Mutating a minibinder against a Sulfitobacter Lrp/AsnC protein

The target was an Lrp/AsnC ligand binding domain-containing protein from Sulfitobacter: MSTCVFIQIRCTPGSTYRVAEAIALREIHSELYSTSGDFDLLMKLYIPAGEDVGVYINDKLLDIEGIERSLTTMTFKVF

The starting design was a minibinder of 90 residues: SLPGMTMSQILLALADFLEKEVGATPFSATIDFEPGSEAELGEVRFVFEGKIYALFVYKRGDEIKLLVKELTPEEENKIDFDEIEAEFEN

Structure prediction before any mutation:
Amino acid sequence: MSTCVFIQIRCTPGSTYRVAEAIALREIHSELYSTSGDFDLLMKLYIPAGEDVGVYINDKLLDIEGIERSLTTMTFKVF
Amino acid sequence: SLPGMTMSQILLALADFLEKEVGATPFSATIDFEPGSEAELGEVRFVFEGKIYALFVYKRGDEIKLLVKELTPEEENKIDFDEIEAEFEN
């Protein structure tokens, strides 16, 4: 029972490529995109069954320098 | 309900409550993460009686606050915790 989540990431100015590269090296995402607007990256990933969403994301992303803020949206239903 | 629950556990429990006890239809839950912040924020969005609402959660240590708001069409299209955080803190 994995959970699909979407994460919007705002990076410190000038760090978006470095942050994206750090995420890619960790091999945790299903999809990762550069975006415009208030956030710089959009990530789709699956949280392993039995893991707390917030704890898992914190453990995988917290130590990446250059992340100012992230919003993690949990999905409930596919239409 | 709530000492020792993570924000994700709180949001999922509230979504379950909204669906099973209120008859609403929850459709998203979002956790706001800001490194170094003492407060955690989250929301569950749901449909009830043809309208879209957000149930906001503010958590600081053992302190938990809730606020329900009907969303305007503009608010439906974005996720913005800065304004609601100010309401919880004042």

The site lay along an exposed strand of the target. The binder's first strand ran beside it, with Ala29, Ile31 and Phe33 forming backbone hydrogen bonds to target Met74, Thr72 and Ser70, respectively. The binder's first helix covered target Met74 and reached the loop residues Asp52 and Phe76, while its third helix met target Leu71 and Arg69.

All structures and binding outcomes described here were predicted by computation, not measured. Each step mutated the best binder so far, called the incumbent, and was compared with it.

Step 1 changed serine 8 to isoleucine and threonine 30 to asparagine. Ser8, in the first helix, had hydrogen-bonded to target Asp52 and touched Met74; Thr30, in the first strand, had contacted target Leu71 and Thr73. The pair was disfavored by the calculation. Ile8 lay against target Val53, Gly54 and Met74 but could not bond to Asp52, which exchanged binder Thr6 for Gln9 as a partner. Asn30 held target Thr73 but lost Leu71. Either mutation could have been responsible.

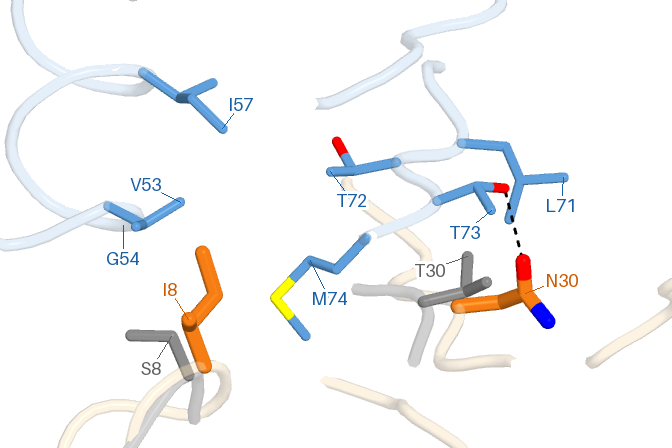
Serine 8 to isoleucine and threonine 30 to asparagine, with old side chains in gray, new ones in orange, and target residues including Val53, Leu71, Thr73 and Met74 in blue. Dashes in these pictures mark polar contacts in a single prediction; the text follows the consensus of the predictions, so the two can differ.

Step 2 changed serine 28 to glutamate and glutamate 85 to aspartate. Ser28, in the first strand, had only grazed target Thr73, Met74 and Phe76, and Glu85, in the third helix, had no lasting contact. The calculation disfavored this variant. Glu28 settled against target Thr73, while binder Thr30 lost its hydrogen bond to that residue, suggesting that the longer side chain disturbed its neighbor.

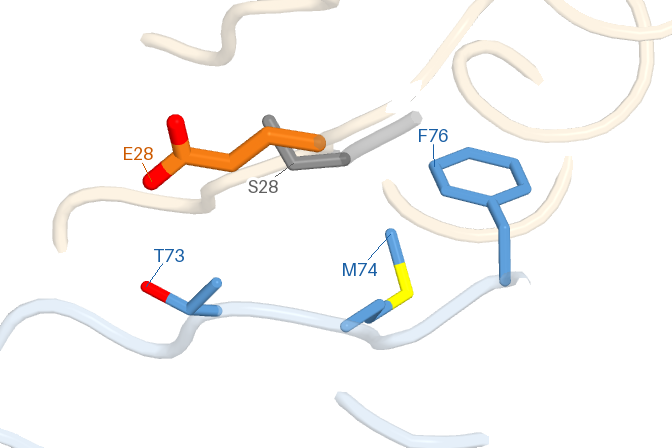
Serine 28 to glutamate, beside target Thr73, Met74 and Phe76.

Step 3 changed serine 8 to threonine and phenylalanine 33 to glutamine. Ser8 had bonded to target Asp52, and the Phe33 ring had rested on target Leu62. The result was strongly favored and became the incumbent. Thr8 kept the Asp52 bond, touched target Val53 and hydrogen-bonded to the backbone of target Gly54. Gln33 also bonded to that backbone while preserving the Leu62 contact and strand pairing. Satisfying exposed backbone groups in the target's helix probably helped, although the mutations' contributions could not be separated.

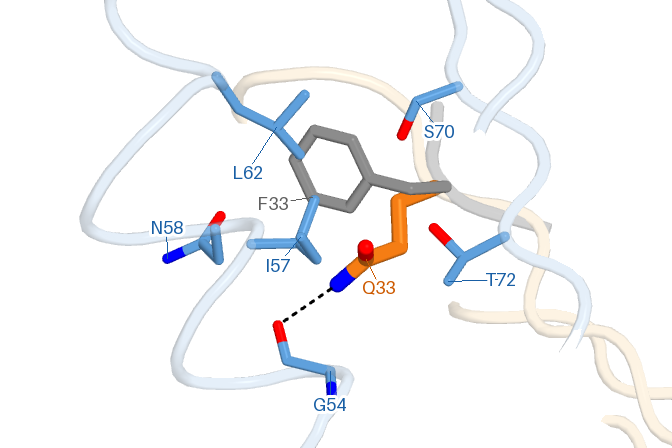
Phenylalanine 33 to glutamine, among target Gly54, Asn58, Leu62 and Ser70.

Step 4 changed isoleucine 31 to valine and glutamine 33 to proline. Both residues had paired with the target strand, with Ile31 also touching target Met74 and Gln33 reaching target Gly54 and Leu62. The calculation strongly disfavored the combination, and no reliable bound arrangement emerged. Proline lacks an amide hydrogen and restricts the backbone, so it plausibly broke the pairing.

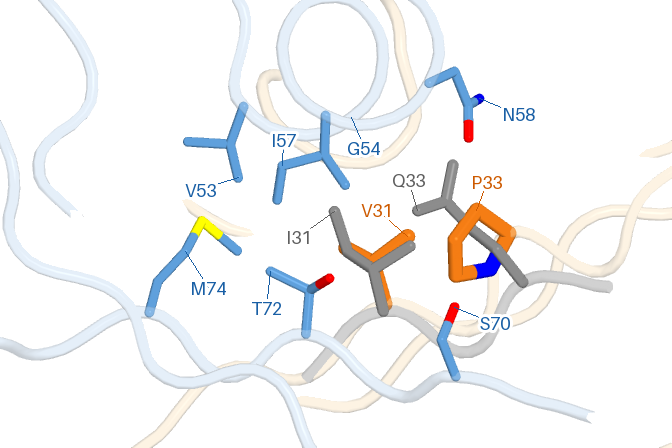
Glutamine 33 to proline and isoleucine 31 to valine, with target Gly54, Ser70, Thr72 and Met74.

Step 5 combined isoleucine 31 to valine with proline 35 to tyrosine. Ile31 had leaned on target Met74, and Pro35, in the loop after the strand, on target Ile67 and Glu68. This design was disfavored. Tyr35 added contact with target Arg69 and a backbone bond to Glu68, but the shorter Val31 lost target Met74, and binder Thr6 and Thr8 lost their bonds to target Asp52. The losses apparently outweighed the gains.

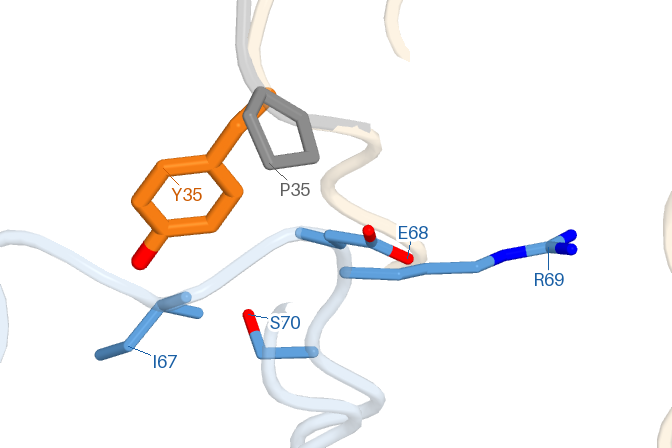
Proline 35 to tyrosine near target Ile67, Glu68 and Arg69, with the old binder laid onto the new pose.

Step 6 changed threonine 8 to valine and glutamate 85 to threonine. Thr8 had bonded to target Asp52 and Gly54, and in this incumbent Glu85 had formed a salt bridge with target Arg69. The pair was strongly disfavored by the calculation. Val8 touched target Asp52, Val53 and Met74 without hydrogen bonding, and Thr85 had no stable partner. Valine resembles threonine in shape, which pointed to the missing hydroxyl, though the lost salt bridge may also have mattered.

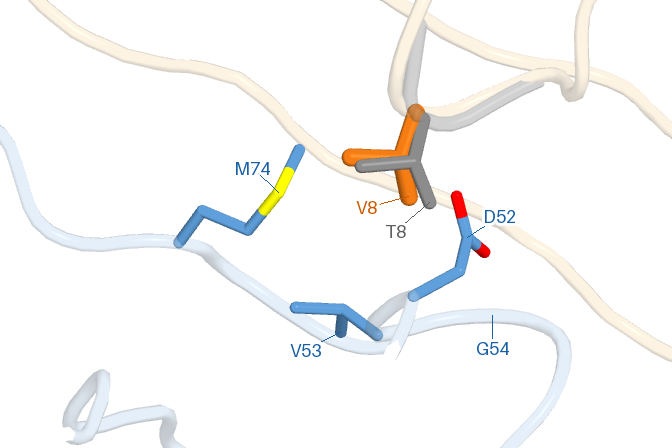
Threonine 8 to valine, facing target Asp52, Val53, Gly54 and Met74.

Step 7 changed threonine 8 to aspartate and proline 35 to glutamate. The threonine had engaged target Asp52, Val53 and Gly54, and the proline target Ile67 and Glu68. The calculation disfavored the result. Glu35 gained a backbone bond to target Glu68. Asp8 retained the Gly54 bond but placed a negative charge beside target Asp52, which also lost binder Thr6. Repulsion between the carboxylates was a likely cost.

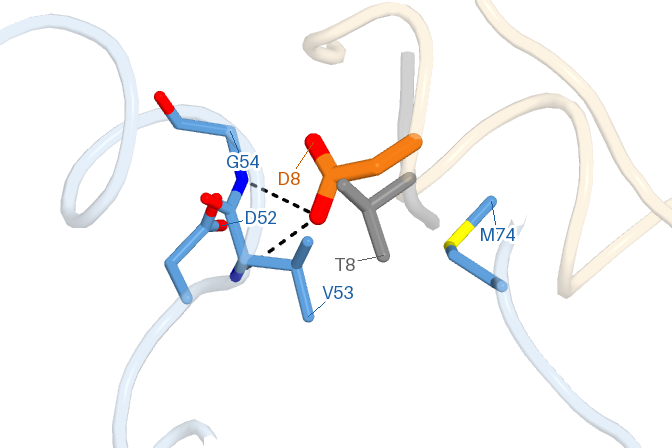
Threonine 8 to aspartate, beside target Asp52, Val53 and Gly54.

Step 8 changed glutamate 34 to arginine and leucine 55 to isoleucine. Glu34, in a loop, had formed a salt bridge with target Arg69; Leu55, in the third strand, had no persistent target contact. Favored by the calculation, this design became the incumbent. Arg34 lay against target Arg69 despite their like charges, Ile55 stayed out of the interface, and binder Thr30 regained packing against target Thr73. These contacts did not readily explain the improvement.

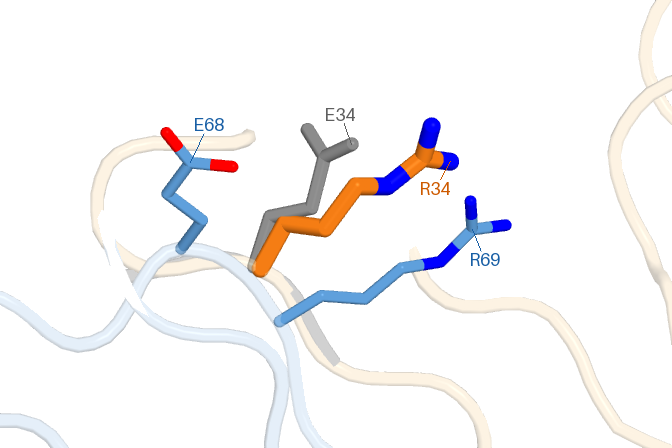
Glutamate 34 to arginine, next to target Glu68 and Arg69.

Step 9 changed isoleucine 31 to arginine and glutamine 33 to leucine. The old side chains had met target Met74, and target Gly54 and Leu62, respectively. The variant was strongly disfavored. Strand pairing survived and Arg31 bonded to target Asn58, but those earlier side-chain contacts vanished, along with the bonds from binder Thr6 and Thr8 to target Asp52. Backbone pairing alone seemed insufficient.

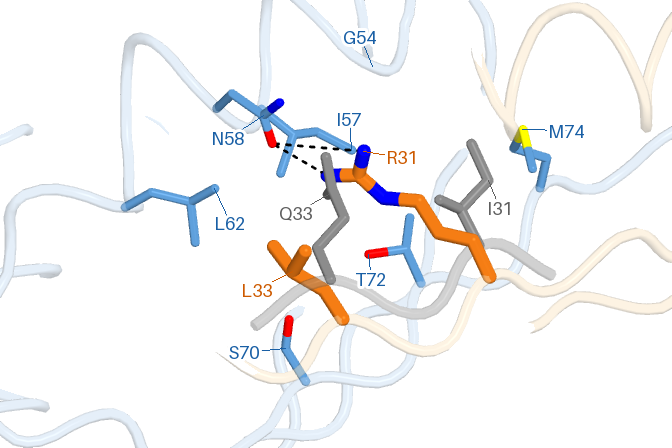
Glutamine 33 to leucine and isoleucine 31 to arginine, among target Gly54, Asn58, Leu62 and Met74.

Step 10 changed threonine 8 to isoleucine and isoleucine 31 to tyrosine. Thr8 had bonded to target Asp52 and Gly54, while Ile31 had touched target Met74. The calculation strongly disfavored the pair. Ile8 offered only packing, Tyr31 lost Met74, and binder Gln33 no longer bonded to Gly54. The added bulk may have displaced the polar groups around the target helix.

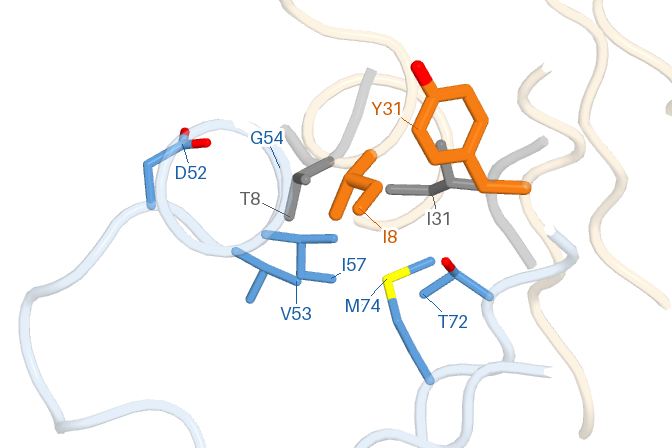
Threonine 8 to isoleucine and isoleucine 31 to tyrosine, with target Asp52, Gly54, Thr72 and Met74.

Step 11 changed threonine 6 to tyrosine and aspartate 32 to glutamate. Thr6, in the loop before the first helix, had hydrogen-bonded to target Asp52; Asp32, in the first strand, had bridged to target Arg69 and touched Leu71. These mutations were disfavored. Glu32 preserved the salt bridge, but Tyr6 rested on target Asp52 and Val55 without a hydrogen bond, and binder Thr30 lost target Thr73. The new packing probably did not repay the lost polar contacts.

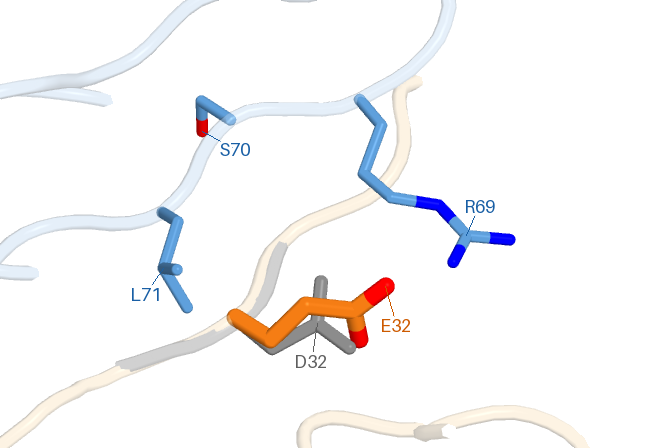
Aspartate 32 to glutamate, alongside target Arg69, Ser70 and Leu71.

Step 12 changed proline 26 to leucine and arginine 34 to lysine. Pro26, in the first strand, had touched target Phe76, and Arg34 target Arg69. The calculation had no clear preference, so the incumbent stayed. Each replacement kept its predecessor's partner, consistent with some tolerance for similar chemistry at these positions.

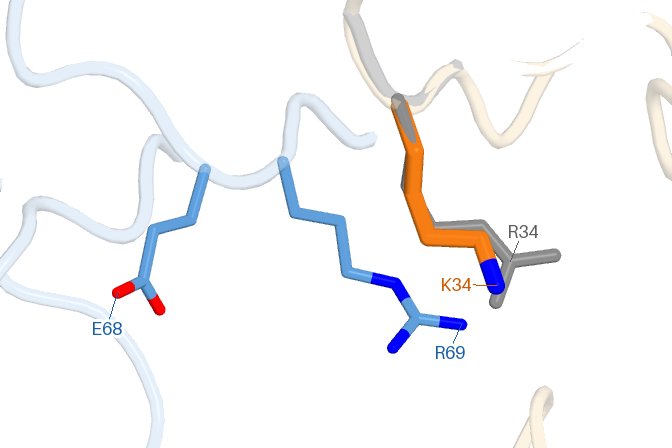
Arginine 34 to lysine, near target Glu68 and Arg69.

Step 13 paired isoleucine 31 to valine with aspartate 32 to threonine. Ile31 had contacted target Met74, and Asp32 target Arg69 and Leu71. The design was disfavored by the calculation. Val31 again fell short of Met74, and binder Thr8 lost target Asp52. Thr32 replaced the salt bridge with hydrogen bonds to target Arg69 and the Ser70 backbone. New bridges from binder Asp82 to target Arg10 and binder Glu85 to target Arg69 apparently did not compensate.

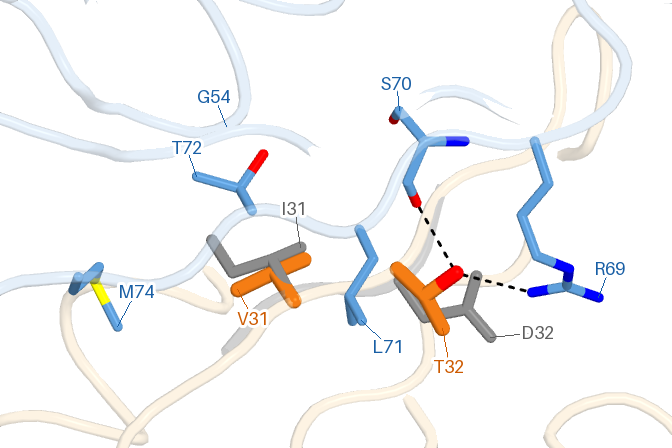
Isoleucine 31 to valine and aspartate 32 to threonine, opposite target Arg69, Ser70, Leu71 and Met74.

Step 14 changed isoleucine 31 to tryptophan and phenylalanine 81 to tyrosine. Ile31 had lain against target Met74, and Phe81, in the third helix, against target Leu71. The calculation strongly disfavored this variant. Tyr81 kept Leu71, whereas Trp31 traded Met74 for target Gly54, Ile57 and Thr72, and binder Thr6 lost target Asp52. The large indole seemed the likelier source of disruption.

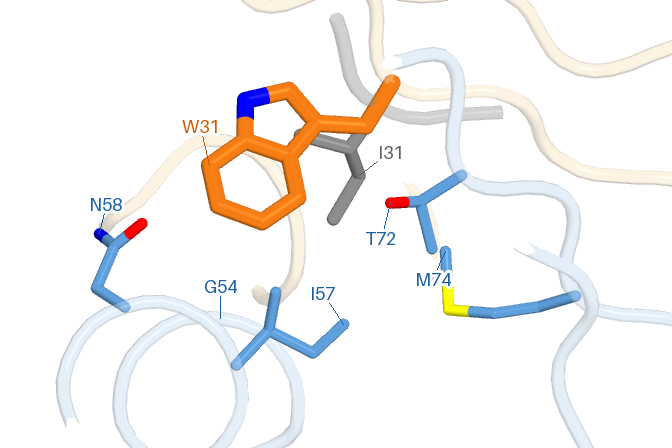
Isoleucine 31 to tryptophan, among target Gly54, Ile57, Thr72 and Met74.

Step 15 changed isoleucine 31 to methionine and glutamine 33 to phenylalanine. Ile31 had touched target Met74, and Gln33 target Gly54 and Leu62. The combination was strongly disfavored. Met31 kept Met74 and extended to target Val53, Gly54 and Thr72, while Phe33 kept Leu62 but could not bond to Gly54. Broader nonpolar contact appeared to be a poor substitute for that bond.

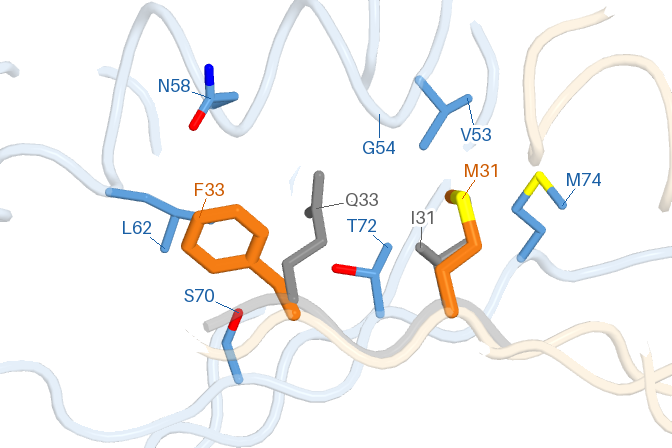
Glutamine 33 to phenylalanine and isoleucine 31 to methionine, with target Val53, Gly54, Leu62 and Met74.

Step 16 changed leucine 12 to arginine and glutamine 33 to methionine. Leu12, in the first helix, had only brushed target Met74; Gln33 had bonded to target Gly54. The calculation strongly disfavored the result. Arg12 bonded to target Thr3, and Met33 sat against target Gly54, Ile57 and Leu62 with no side-chain hydrogen bond. Methionine approximates glutamine in size, again implicating the amide, although the new charge at position 12 could have contributed.

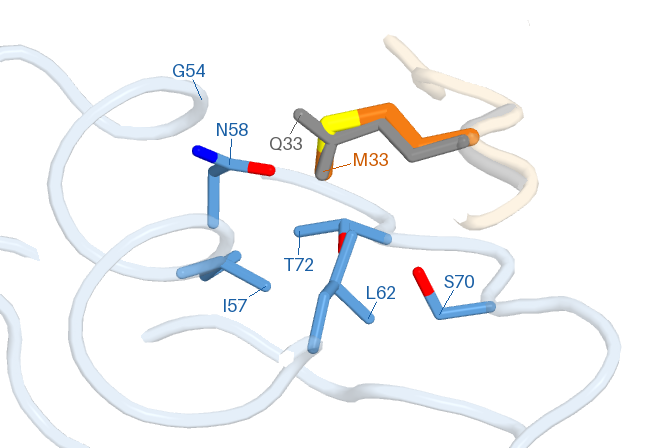
Glutamine 33 to methionine, facing target Gly54, Ile57 and Leu62.

Step 17 changed phenylalanine 27 to leucine and phenylalanine 81 to tyrosine. Phe27, in the first strand, had made glancing contact with target Phe76, and Phe81 had rested on target Leu71. The pair was favored by the calculation and carried forward. Both contacts persisted, while binder Lys78 gained a salt bridge to target Asp38 and binder Ile79 left target Leu71. A shift in that binder loop may have helped, but neither mutation could be credited alone.

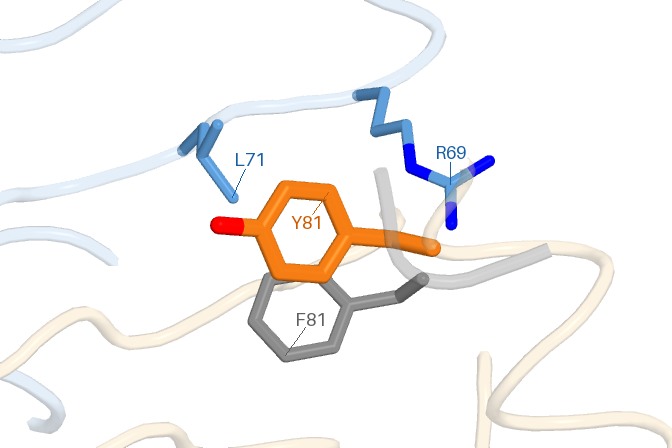
Phenylalanine 81 to tyrosine, beside target Arg69 and Leu71.

The design from step 17 was the best overall and was strongly favored over the start, with a confidently predicted interface. It carried Thr8 and Gln33 from step 3, Arg34 and Ile55 from step 8, and the newly added Leu27 and Tyr81.

Its sequence was: SLPGMTMTQILLALADFLEKEVGATPLSATIDQRPGSEAELGEVRFVFEGKIYAIFVYKRGDEIKLLVKELTPEEENKIDYDEIEAEFEN

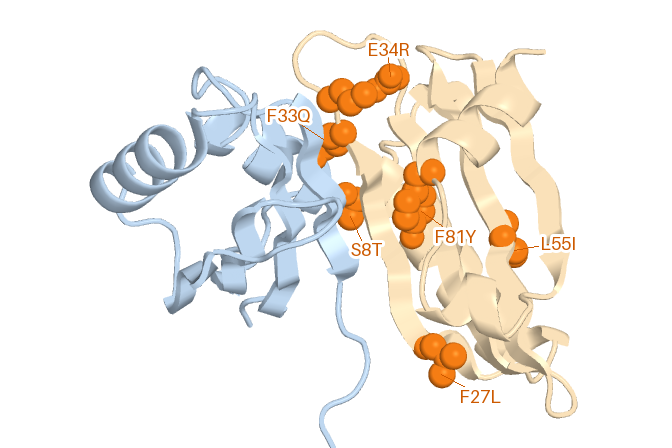
The whole final complex, with the target in pale blue, the binder in pale orange and side chains that differ from the start as orange spheres.

Taken together, the predictions favored a binder strand paired through positions 29, 31 and 33 with target Met74, Thr72 and Ser70, supported by neutral polar side chains near the target helix. Threonines at binder positions 6 and 8 engaged target Asp52, and Thr8 and Gln33 bonded to the backbone of target Gly54. Nonpolar groups covered the target's hydrophobic residues: binder Leu11, Ala29 and Ile31 on target Met74, binder Ala15 and Pro26 on target Phe76, and an aromatic ring at binder position 81 on target Leu71. Binder Thr30 bonded to target Thr73, while salt bridges joined binder Asp32 and Asp82 to target Arg69, and binder Lys78 to target Asp38.

The predictions disfavored designs with nonpolar or acidic residues at binder position 8, proline or hydrophobic residues in place of Gln33, or any tested replacement of Ile31, whether smaller, larger or charged. Because mutations came in pairs, these preferences remained inferences, and simple charge matching did not account for position 34, where arginine and lysine were both accepted. Most consistently, predicted binding suffered when extra packing came at the expense of the hydrogen bonds to target Asp52 and Gly54.